Researcher: The target is a molecular chaperone from Lachnospiraceae, possibly a single domain of it: MENLREQQLDALKAVFDYNKKLIPALEEVLVELRGSQKEDTKEYLNYILKGVNWVIQVVNGTKSLINEKEDIIKKDAMNEVIVNLNQSIKEENNMETAKVIETGIIPFIQLVSNTAMEITQLEMN

The starting nanobody, numbered sequentially along its chain, is: QVQLVESGGGLVQAGGSLRLSCAASGFTSSPPVMYWYRQAPGKEREWVAAIGFLRGSTEYADSVKGRFTISRDNAKNTVYLQMNSLKPEDTAVYYCYVPYYGGYWGQGTQVTVSA

In silico complex, binder last:
Amino acid sequence: MENLREQQLDALKAVFDYNKKLIPALEEVLVELRGSQKEDTKEYLNYILKGVNWVIQVVNGTKSLINEKEDIIKKDAMNEVIVNLNQSIKEENNMETAKVIETGIIPFIQLVSNTAMEITQLEMN
Amino acid sequence: QVQLVESGGGLVQAGGSLRLSCAASGFTSSPPVMYWYRQAPGKEREWVAAIGFLRGSTEYADSVKGRFTISRDNAKNTVYLQMNSLKPEDTAVYYCYVPYYGGYWGQGTQVTVSA
Repeated sequence: MENLREQQLDALKAVFDYNKKLIPALEEVLVELRGSQKEDTKEYLNYILKGVNWVIQVVNGTKSLINEKEDIIKKDAMNEVIVNLNQSIKEENNMETAKVIETGIIPFIQLVSNTAMEITQLEMN
Repeated sequence: QVQLVESGGGLVQAGGSLRLSCAASGFTSSPPVMYWYRQAPGKEREWVAAIGFLRGSTEYADSVKGRFTISRDNAKNTVYLQMNSLKPEDTAVYYCYVPYYGGYWGQGTQVTVSA
């Protein structure tokens, strides 16, 4: 087993475990964005988005393993979601931010988790 | 896997109160959010309230703000909807919903508010 491939498998296991916390946080921030925000909702969202960025970095670093047989995770579609997300945050458009998270970010994170589970043979929780 | 069972519905006079419960079982990881919806006869199902499990974040439909309160008891895996100052237009079947692995609905509990 090559050292690089072993590192990629370990990174996917870490992302799978991390997403168990990240997905619930993304779901809860939707409630806050669509409703009465807390004093620290913006800070909470920033914290969540740092986690999303880390997942993207892992995907980029494991691309040769994830997309070995076919292009499962599509970079161009994710780039568009990130552009839309950043624009909505800049405009302080909470409802659009929630829409981008619900329709783009959460499905992407779920896809990464499912892919990581299949490649590393972890069980769904 | 996940099972949601609503209870606490019934007949109540306008101005009265009811407390609904949603007992959840089969969670294998932290649930993200739990919702209450309702459906009156001949109408589409409408959202009523939401609660997040991490921070206790809540949201309410405008029609129920100030009258309804959503809460959780994590020890019992149960979500509550305290309904005060009930009106005849609150008459509906009330459902709990979890957007967990494709979404799960309970069977519903009937709330009837008489004039």

All structures and changes in binding here come from prediction, not measurement.

With the starting design as the reference, what does Ser29Ala+Tyr35Leu do?

Modeller: The binder's Ser29 has no stable contact, and Tyr35 only grazes the target's Val31. The variant is predicted to bind more weakly, with no reliable pose. Such slight contacts don't explain the loss.

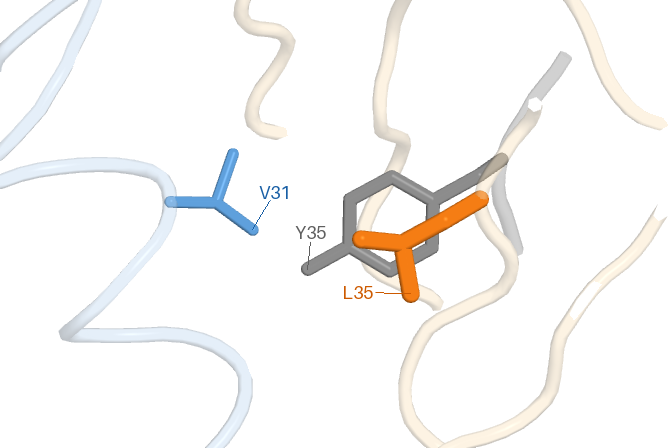
Tyr35Leu near the target's Val31, with the old side chain gray, the new one orange and target residues blue. Here and below, any dashes link polar atoms that lie close in one sampled model; some don't hold up in repeat predictions, and the text doesn't count them.

Researcher: What about Phe53Leu+Tyr100Ser+Gly103Asp?

Modeller: Phe53 in CDR2 brushes the target's Glu28, while the two CDR3 residues make no steady contact. The mutations are predicted to be tolerated, without a gain, so the reference stays. Ser100 hydrogen-bonds to the target's Glu27, but the binder's Leu54 shifts from Pro24 and Ala25 onto Glu28, and Ser57 loses its backbone bond to Glu28. These changes may cancel out.

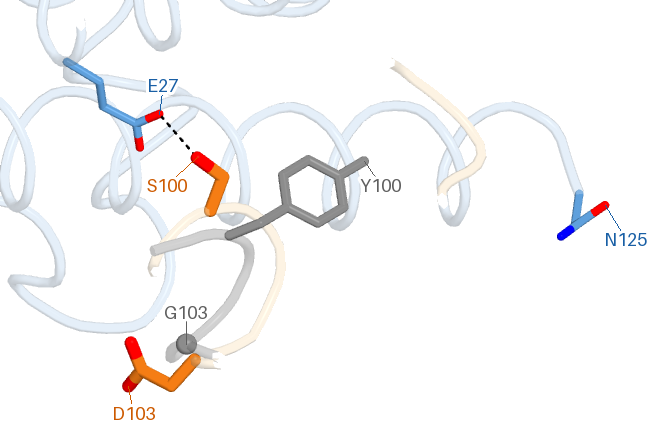
Tyr100Ser+Gly103Asp with the target's Glu27 and Asn125.

Researcher: And Leu54Ile+Arg55Tyr+Tyr101Phe?

Modeller: Leu54 rests on the target's Pro24 and Ala25. Arg55 forms salt bridges with Glu32 and Asp40 and lies against Glu28, Lys38 and Tyr44. Tyr101 packs on the target's Met124 and Asn125, hydrogen-bonding to the latter's backbone. This is a poorer predicted binder, with an uncertain pose. Losing arginine's charge beside an acidic patch is a likely cause, though the tyrosine hydroxyl at 101 goes too.

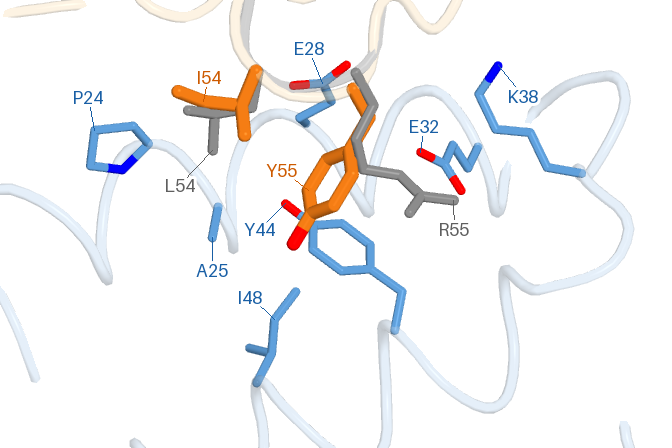
Arg55Tyr+Leu54Ile laid onto the reference pose, near target residues including Pro24, Glu28, Glu32 and Tyr44.

Researcher: How does Phe53Leu+Pro99Lys fare?

Modeller: Phe53 and Pro99 lightly touch the target's Glu28 and Glu27, respectively. Predicted binding is about unchanged, and neither is kept. Lys99 lies against Glu27 without forming a salt bridge. Leu54 again moves onto Glu28, and the binder's Ala50 leaves the target's Val31, so contacts seem merely to be traded.

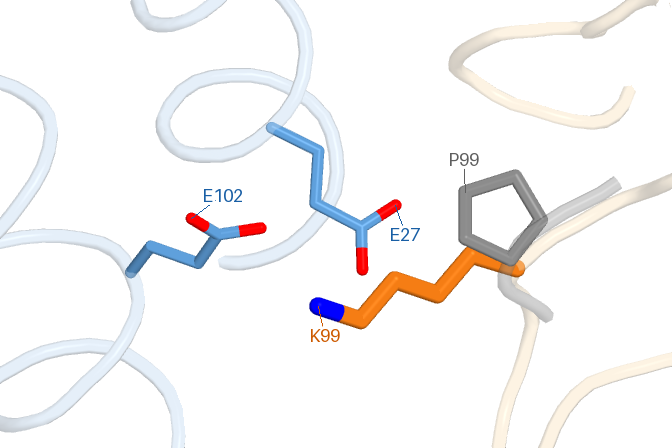
Pro99Lys with the target's Glu27 and Glu102.

Researcher: What happens with Leu54Asp+Ser57Pro?

Modeller: Both CDR2 residues bond to the target's Glu28 through their backbones. Ser57 also hydrogen-bonds to Glu32 and packs against Val31. The pair is predicted to be severely damaging, and no convincing pose emerges. Proline has neither a backbone NH nor a hydroxyl to offer, and aspartate brings negative charge close to Glu28. Either could be responsible.

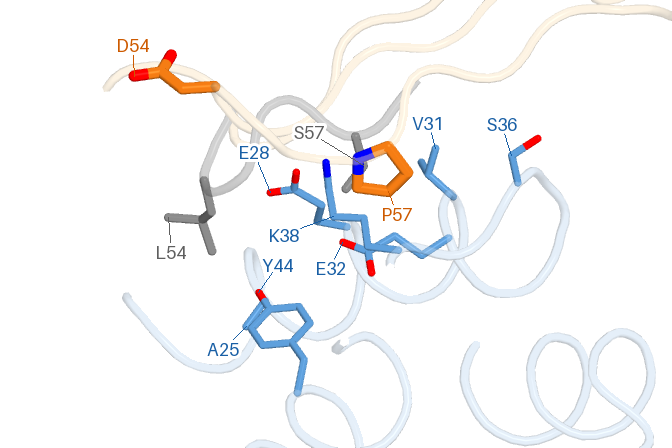
Ser57Pro+Leu54Asp laid onto the reference pose, near target residues including Glu28, Val31 and Glu32.

Researcher: What about Thr28Ala+Ser30Thr+Val33Gly in CDR1?

Modeller: Thr28 touches the target's Asn125, Ser30 has no regular partner, and Val33 sits against the target's Glu27 and Val31. The variant is predicted to bind far more weakly and cannot be placed reliably. Glycine removes the nonpolar side chain covering that stretch of helix, a plausible cause, although it isn't tested alone.

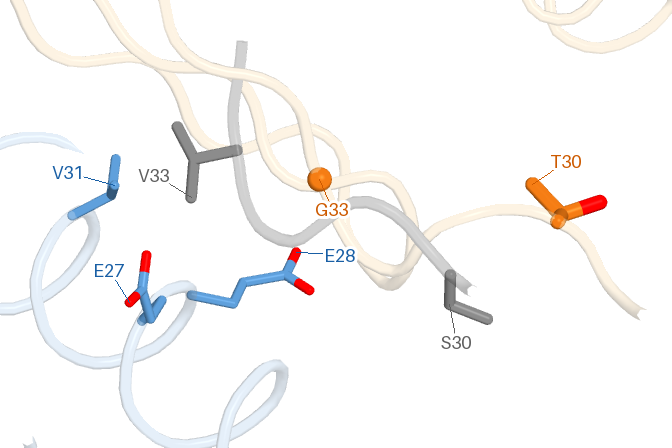
Val33Gly+Ser30Thr with the target's Glu27, Glu28 and Val31.

Researcher: And Phe53Leu+Ser57Thr+Tyr100Trp?

Modeller: Ser57 nestles among the target's Glu28, Val31 and Glu32, whereas Phe53 and Tyr100 contribute little direct contact. Together the mutations are predicted to be damaging, and the pose becomes uncertain. Leu53 appears in tolerated variants, so suspicion falls on threonine's extra methyl in a snug site, or on the bulky tryptophan.

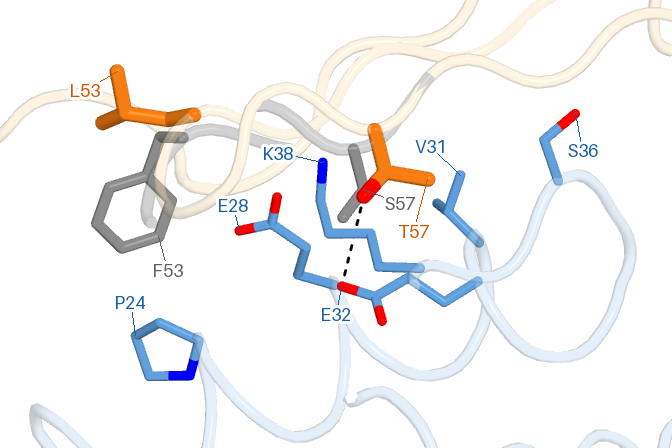
Ser57Thr+Phe53Leu near target residues including Glu28, Val31, Glu32 and Ser36.

Researcher: What does Leu54Ile+Pro99Val+Tyr101Lys do?

Modeller: Leu54 covers the target's Pro24 and Ala25, Pro99 skims Glu27, and Tyr101 holds the target's C-terminal end. The variant is predicted to bind about as well as the reference, which stays. Ile54 keeps the Pro24 contact and the backbone bond to Glu28, while Lys101 finds no steady partner. Tyr101's contacts therefore look dispensable at this stage.

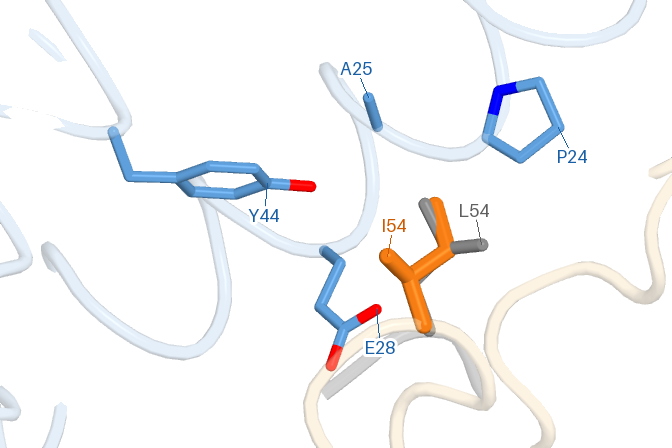
Leu54Ile with the target's Pro24, Ala25, Glu28 and Tyr44.

Researcher: How about Pro99Lys+Tyr100Ser+Gly102Lys?

Modeller: Of these CDR3 residues, only Pro99 reaches the target, faintly, at Glu27. The variant is predicted to bind more tightly and becomes the reference. Lys99 forms a salt bridge with the target's Glu102, Ser100 brushes Glu27, and the binder's Lys102 has no fixed partner. Added positive charge probably suits this acidic surface. Lys99 and Ser100 each appeared earlier without a gain, so the combination may matter.

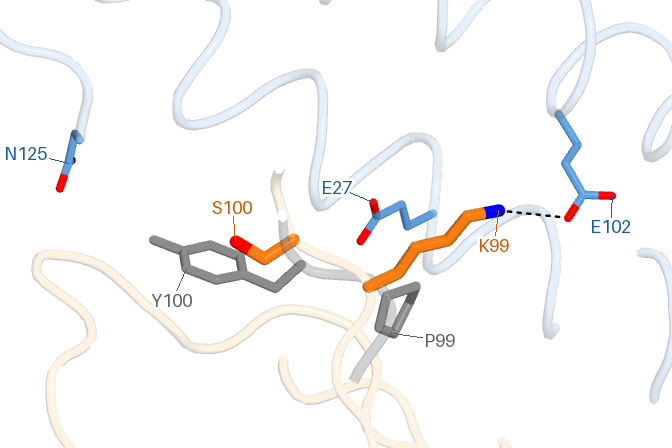
Pro99Lys+Tyr100Ser with the target's Glu27, Glu102 and Asn125.

Researcher: From there, what about Leu54Ile+Lys99Pro+Lys102Gly?

Modeller: Leu54 still lies on the target's Pro24 and Ala25, Lys99 pairs with the target's Glu102, and Lys102 is free. The result is a much poorer predicted binder. The salt bridge disappears, and the binder's Tyr101 leaves Met124. Since Ile54 was tolerated before, removing the lysines is the likelier cause.

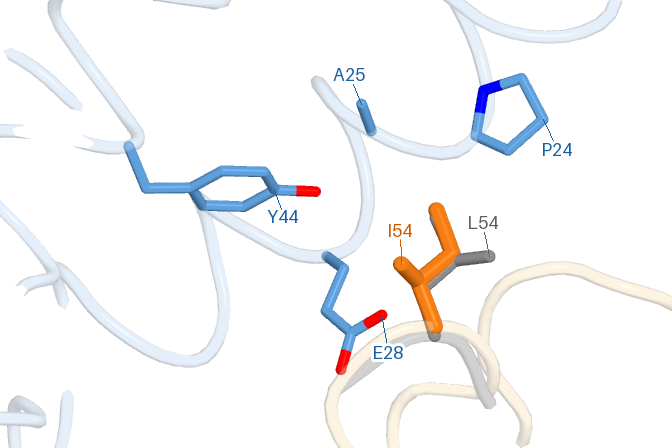
Leu54Ile beside the target's Pro24, Ala25, Glu28 and Tyr44.

Researcher: And Arg55His+Ser57Arg?

Modeller: Arg55 bridges to the target's Glu32 and Asp40, and its backbone bonds to Glu28 and Lys38. Ser57 bonds to Glu28 and Glu32. This variant is predicted to bind much more weakly, with no dependable pose. Histidine is shorter and mostly uncharged, and an arginine at 57 probably cannot substitute from a site that seems to fit something small.

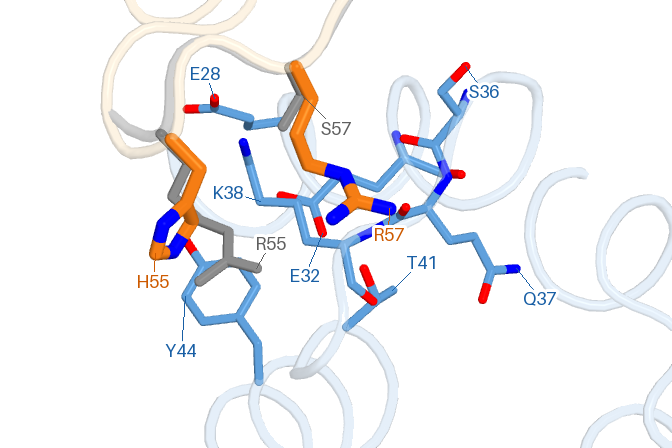
Arg55His+Ser57Arg laid onto the reference pose, near target residues including Glu28, Glu32, Lys38 and Tyr44.

Researcher: What comes of Thr28Arg+Pro32Lys?

Modeller: Thr28 rests against the target's Asn125, and Pro32 now only skims Glu27. These mutations are predicted to be damaging. Arg28 hardly reaches Asn125, Lys32 finds no partner, and Lys99 loses its salt bridge to the target's Glu102. Positive charge apparently needs the right placement to help.

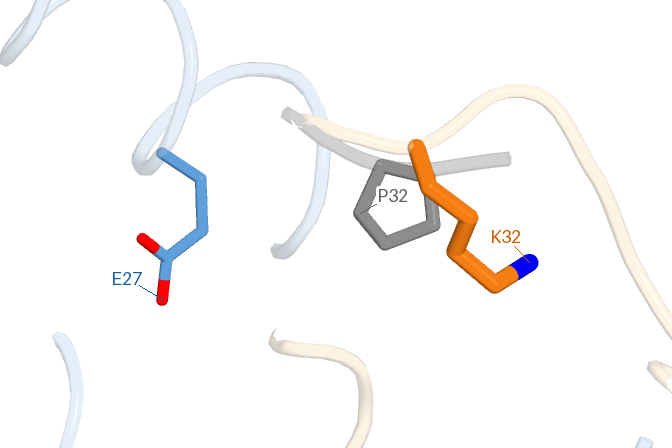
Pro32Lys with the target's Glu27.

Researcher: How does Leu54Phe+Ser57Leu+Tyr101Asn compare?

Modeller: Leu54 and Ser57 flank the target's Glu28, bonding to it, and Tyr101 now lies on the target's Gln110 and Met124. It is a far poorer predicted binder, lacking a credible pose. Larger CDR2 side chains may crowd the helix, and leucine gives up serine's hydroxyl. Asn101's share can't be separated out.

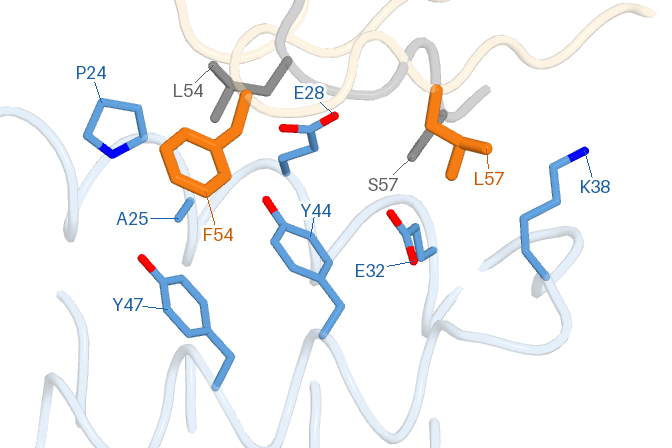
Ser57Leu+Leu54Phe near target residues including Pro24, Glu28, Glu32 and Tyr44.

Researcher: What about Pro32Gly+Gly52Ala+Phe53Leu?

Modeller: Pro32 grazes the target's Glu27, and Gly52 and Phe53 graze Glu28. The combination is predicted to be advantageous and is carried forward. Ala52 packs on Glu28, Lys99 now forms a salt bridge with Glu27, and Ser57 bonds to the backbone of the target's Ser36. Leu54 lifts off Pro24 and Ala25. Removing the proline and adding a methyl at 52 may let the loops settle differently, but neither is isolated.

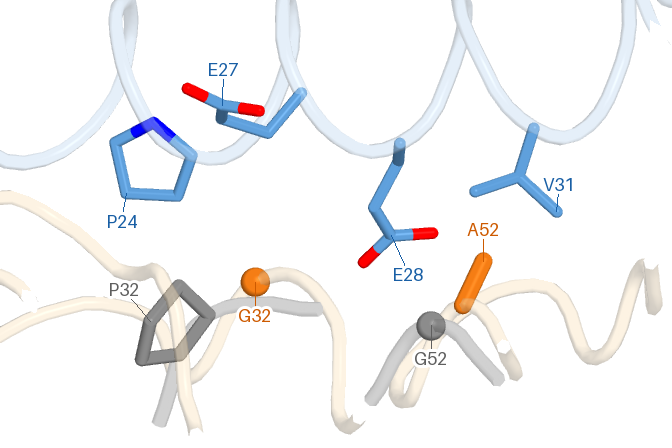
Pro32Gly+Gly52Ala with the target's Pro24, Glu27, Glu28 and Val31.

Researcher: And Ser29Leu+Pro31Val+Leu54Ser?

Modeller: Ser29 brushes the target's Lys20, Pro31 has no stable contact, and Leu54 retains only its backbone bond to Glu28. This is a better predicted binder, so it takes over as the reference. The binder's new Val31 packs on the target's Pro24, a nonpolar pairing that may explain the gain. Ser54 keeps the backbone bond, which needs no large side chain, and Leu29 makes no steady contact.

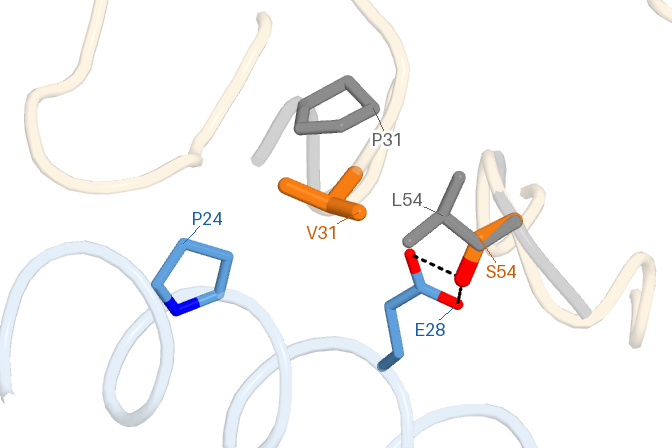
Pro31Val+Leu54Ser with the target's Pro24 and Glu28.

Researcher: What does Leu53Lys+Arg55Glu+Tyr101Glu do?

Modeller: Leu53 is just within reach of the target's Glu28, and Arg55 pairs with Glu32 and Asp40. Tyr101 now spreads over the target's Asn19, Lys20, Ile23, Ser113 and Met124. The change is predicted to be heavily damaging, leaving no trustworthy pose. Glu55 would face the acids that arginine paired with, and Glu101 would put charge on a partly nonpolar patch.

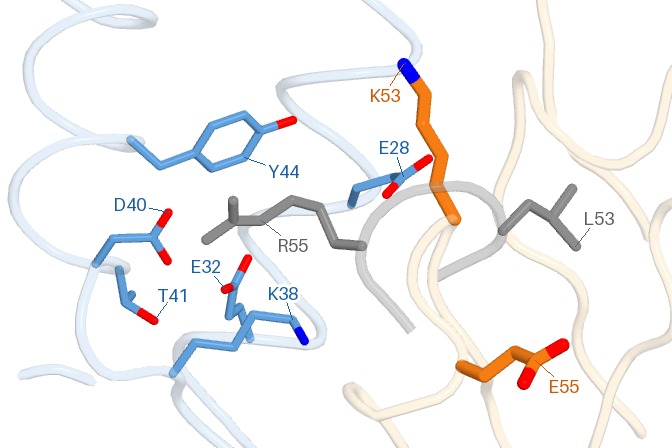
Arg55Glu+Leu53Lys laid onto the reference pose, near target residues including Glu28, Glu32 and Asp40.

Researcher: How about Glu59Val+Gly103Glu?

Modeller: Glu59 lies against the target's Arg34 and Gly35, and Gly103 has no steady contact. The variant is predicted to bind more tightly and becomes the reference. Val59 keeps the same neighbours, Glu103 has no stable partner, and the binder's Lys102 gains contact with Asn125. Glu59 had no salt bridge with Arg34, so a nonpolar side chain may serve better, though the contacts don't settle the cause.

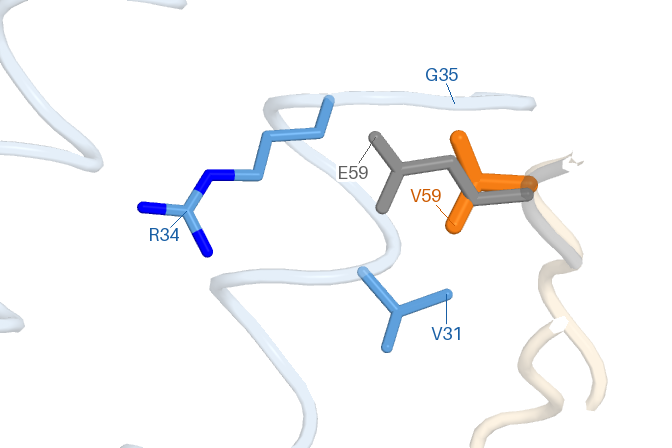
Glu59Val with the target's Val31, Arg34 and Gly35.

Researcher: And Gly32Phe+Arg55Val+Lys102Thr?

Modeller: Gly32 now bonds through its backbone to the target's Glu28, Arg55 holds Glu32 and Asp40, and Lys102 packs on Met124 and Asn125. The variant is predicted to bind far more weakly, and its placement is unresolved. Valine cannot make the salt bridges, and phenylalanine may not fit where glycine approaches the helix.

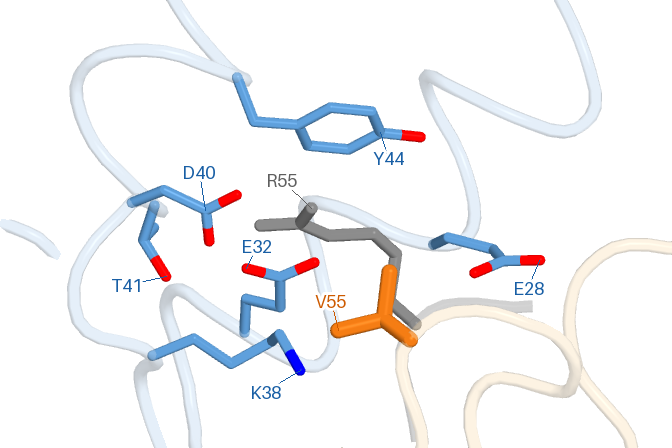
Arg55Val laid onto the reference pose, near target residues including Glu32, Asp40 and Tyr44.

Researcher: Which design comes out best overall?

Modeller: The reference that added Glu59Val+Gly103Glu. It also carries Pro99Lys+Tyr100Ser+Gly102Lys, Pro32Gly+Gly52Ala+Phe53Leu and Ser29Leu+Pro31Val+Leu54Ser. It is a far better predicted binder than the start, with a confidently modelled interface: QVQLVESGGGLVQAGGSLRLSCAASGFTLSVGVMYWYRQAPGKEREWVAAIALSRGSTVYADSVKGRFTISRDNAKNTVYLQMNSLKPEDTAVYYCYVKSYKEYWGQGTQVTVSA

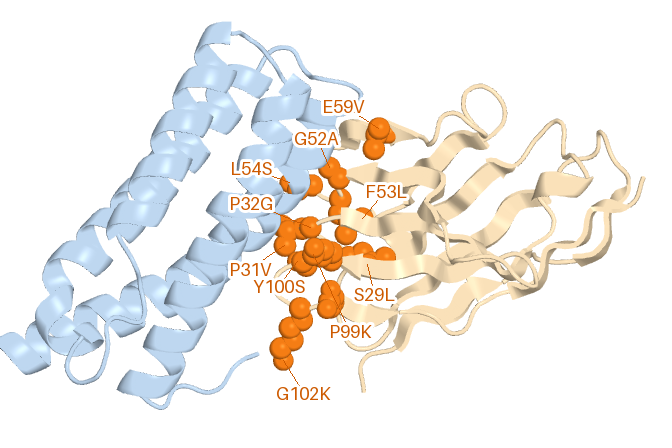
The final complex, with the target pale blue, the binder pale orange and side chains that differ from the start as orange spheres.

Researcher: So what does this target want from a binder?

Modeller: The predictions favor a close fit to the target's acidic helix from Pro24 to Glu32 and the loop after it. Binder positions 32, 54 and 55 bond to the target's Glu28 through their backbones, and small residues suit 32, 52 and 54. Arg55 reaches the target's Glu32 and Asp40, while Ser57 and Thr58 bond to the backbone of its Ser36. Every variant replacing Arg55 or Ser57 is a poorer predicted binder, though each carries other mutations too.

Around that core, the predictions favor compact nonpolar side chains on the binder: valine at 31 against the target's Pro24, at 33 against its Val31, and at 59 beside its Arg34 and Gly35. In CDR3, they favor Lys99 pairing with the target's Glu27, with Tyr101 and Lys102 covering the patch from Asn19 to Pro24 and the C-terminal end.

They argue against losing the positive charge at 55, putting bulk or proline at 57, stripping the side chain from 33, and adding basic residues to CDR1 where they find no acidic partner.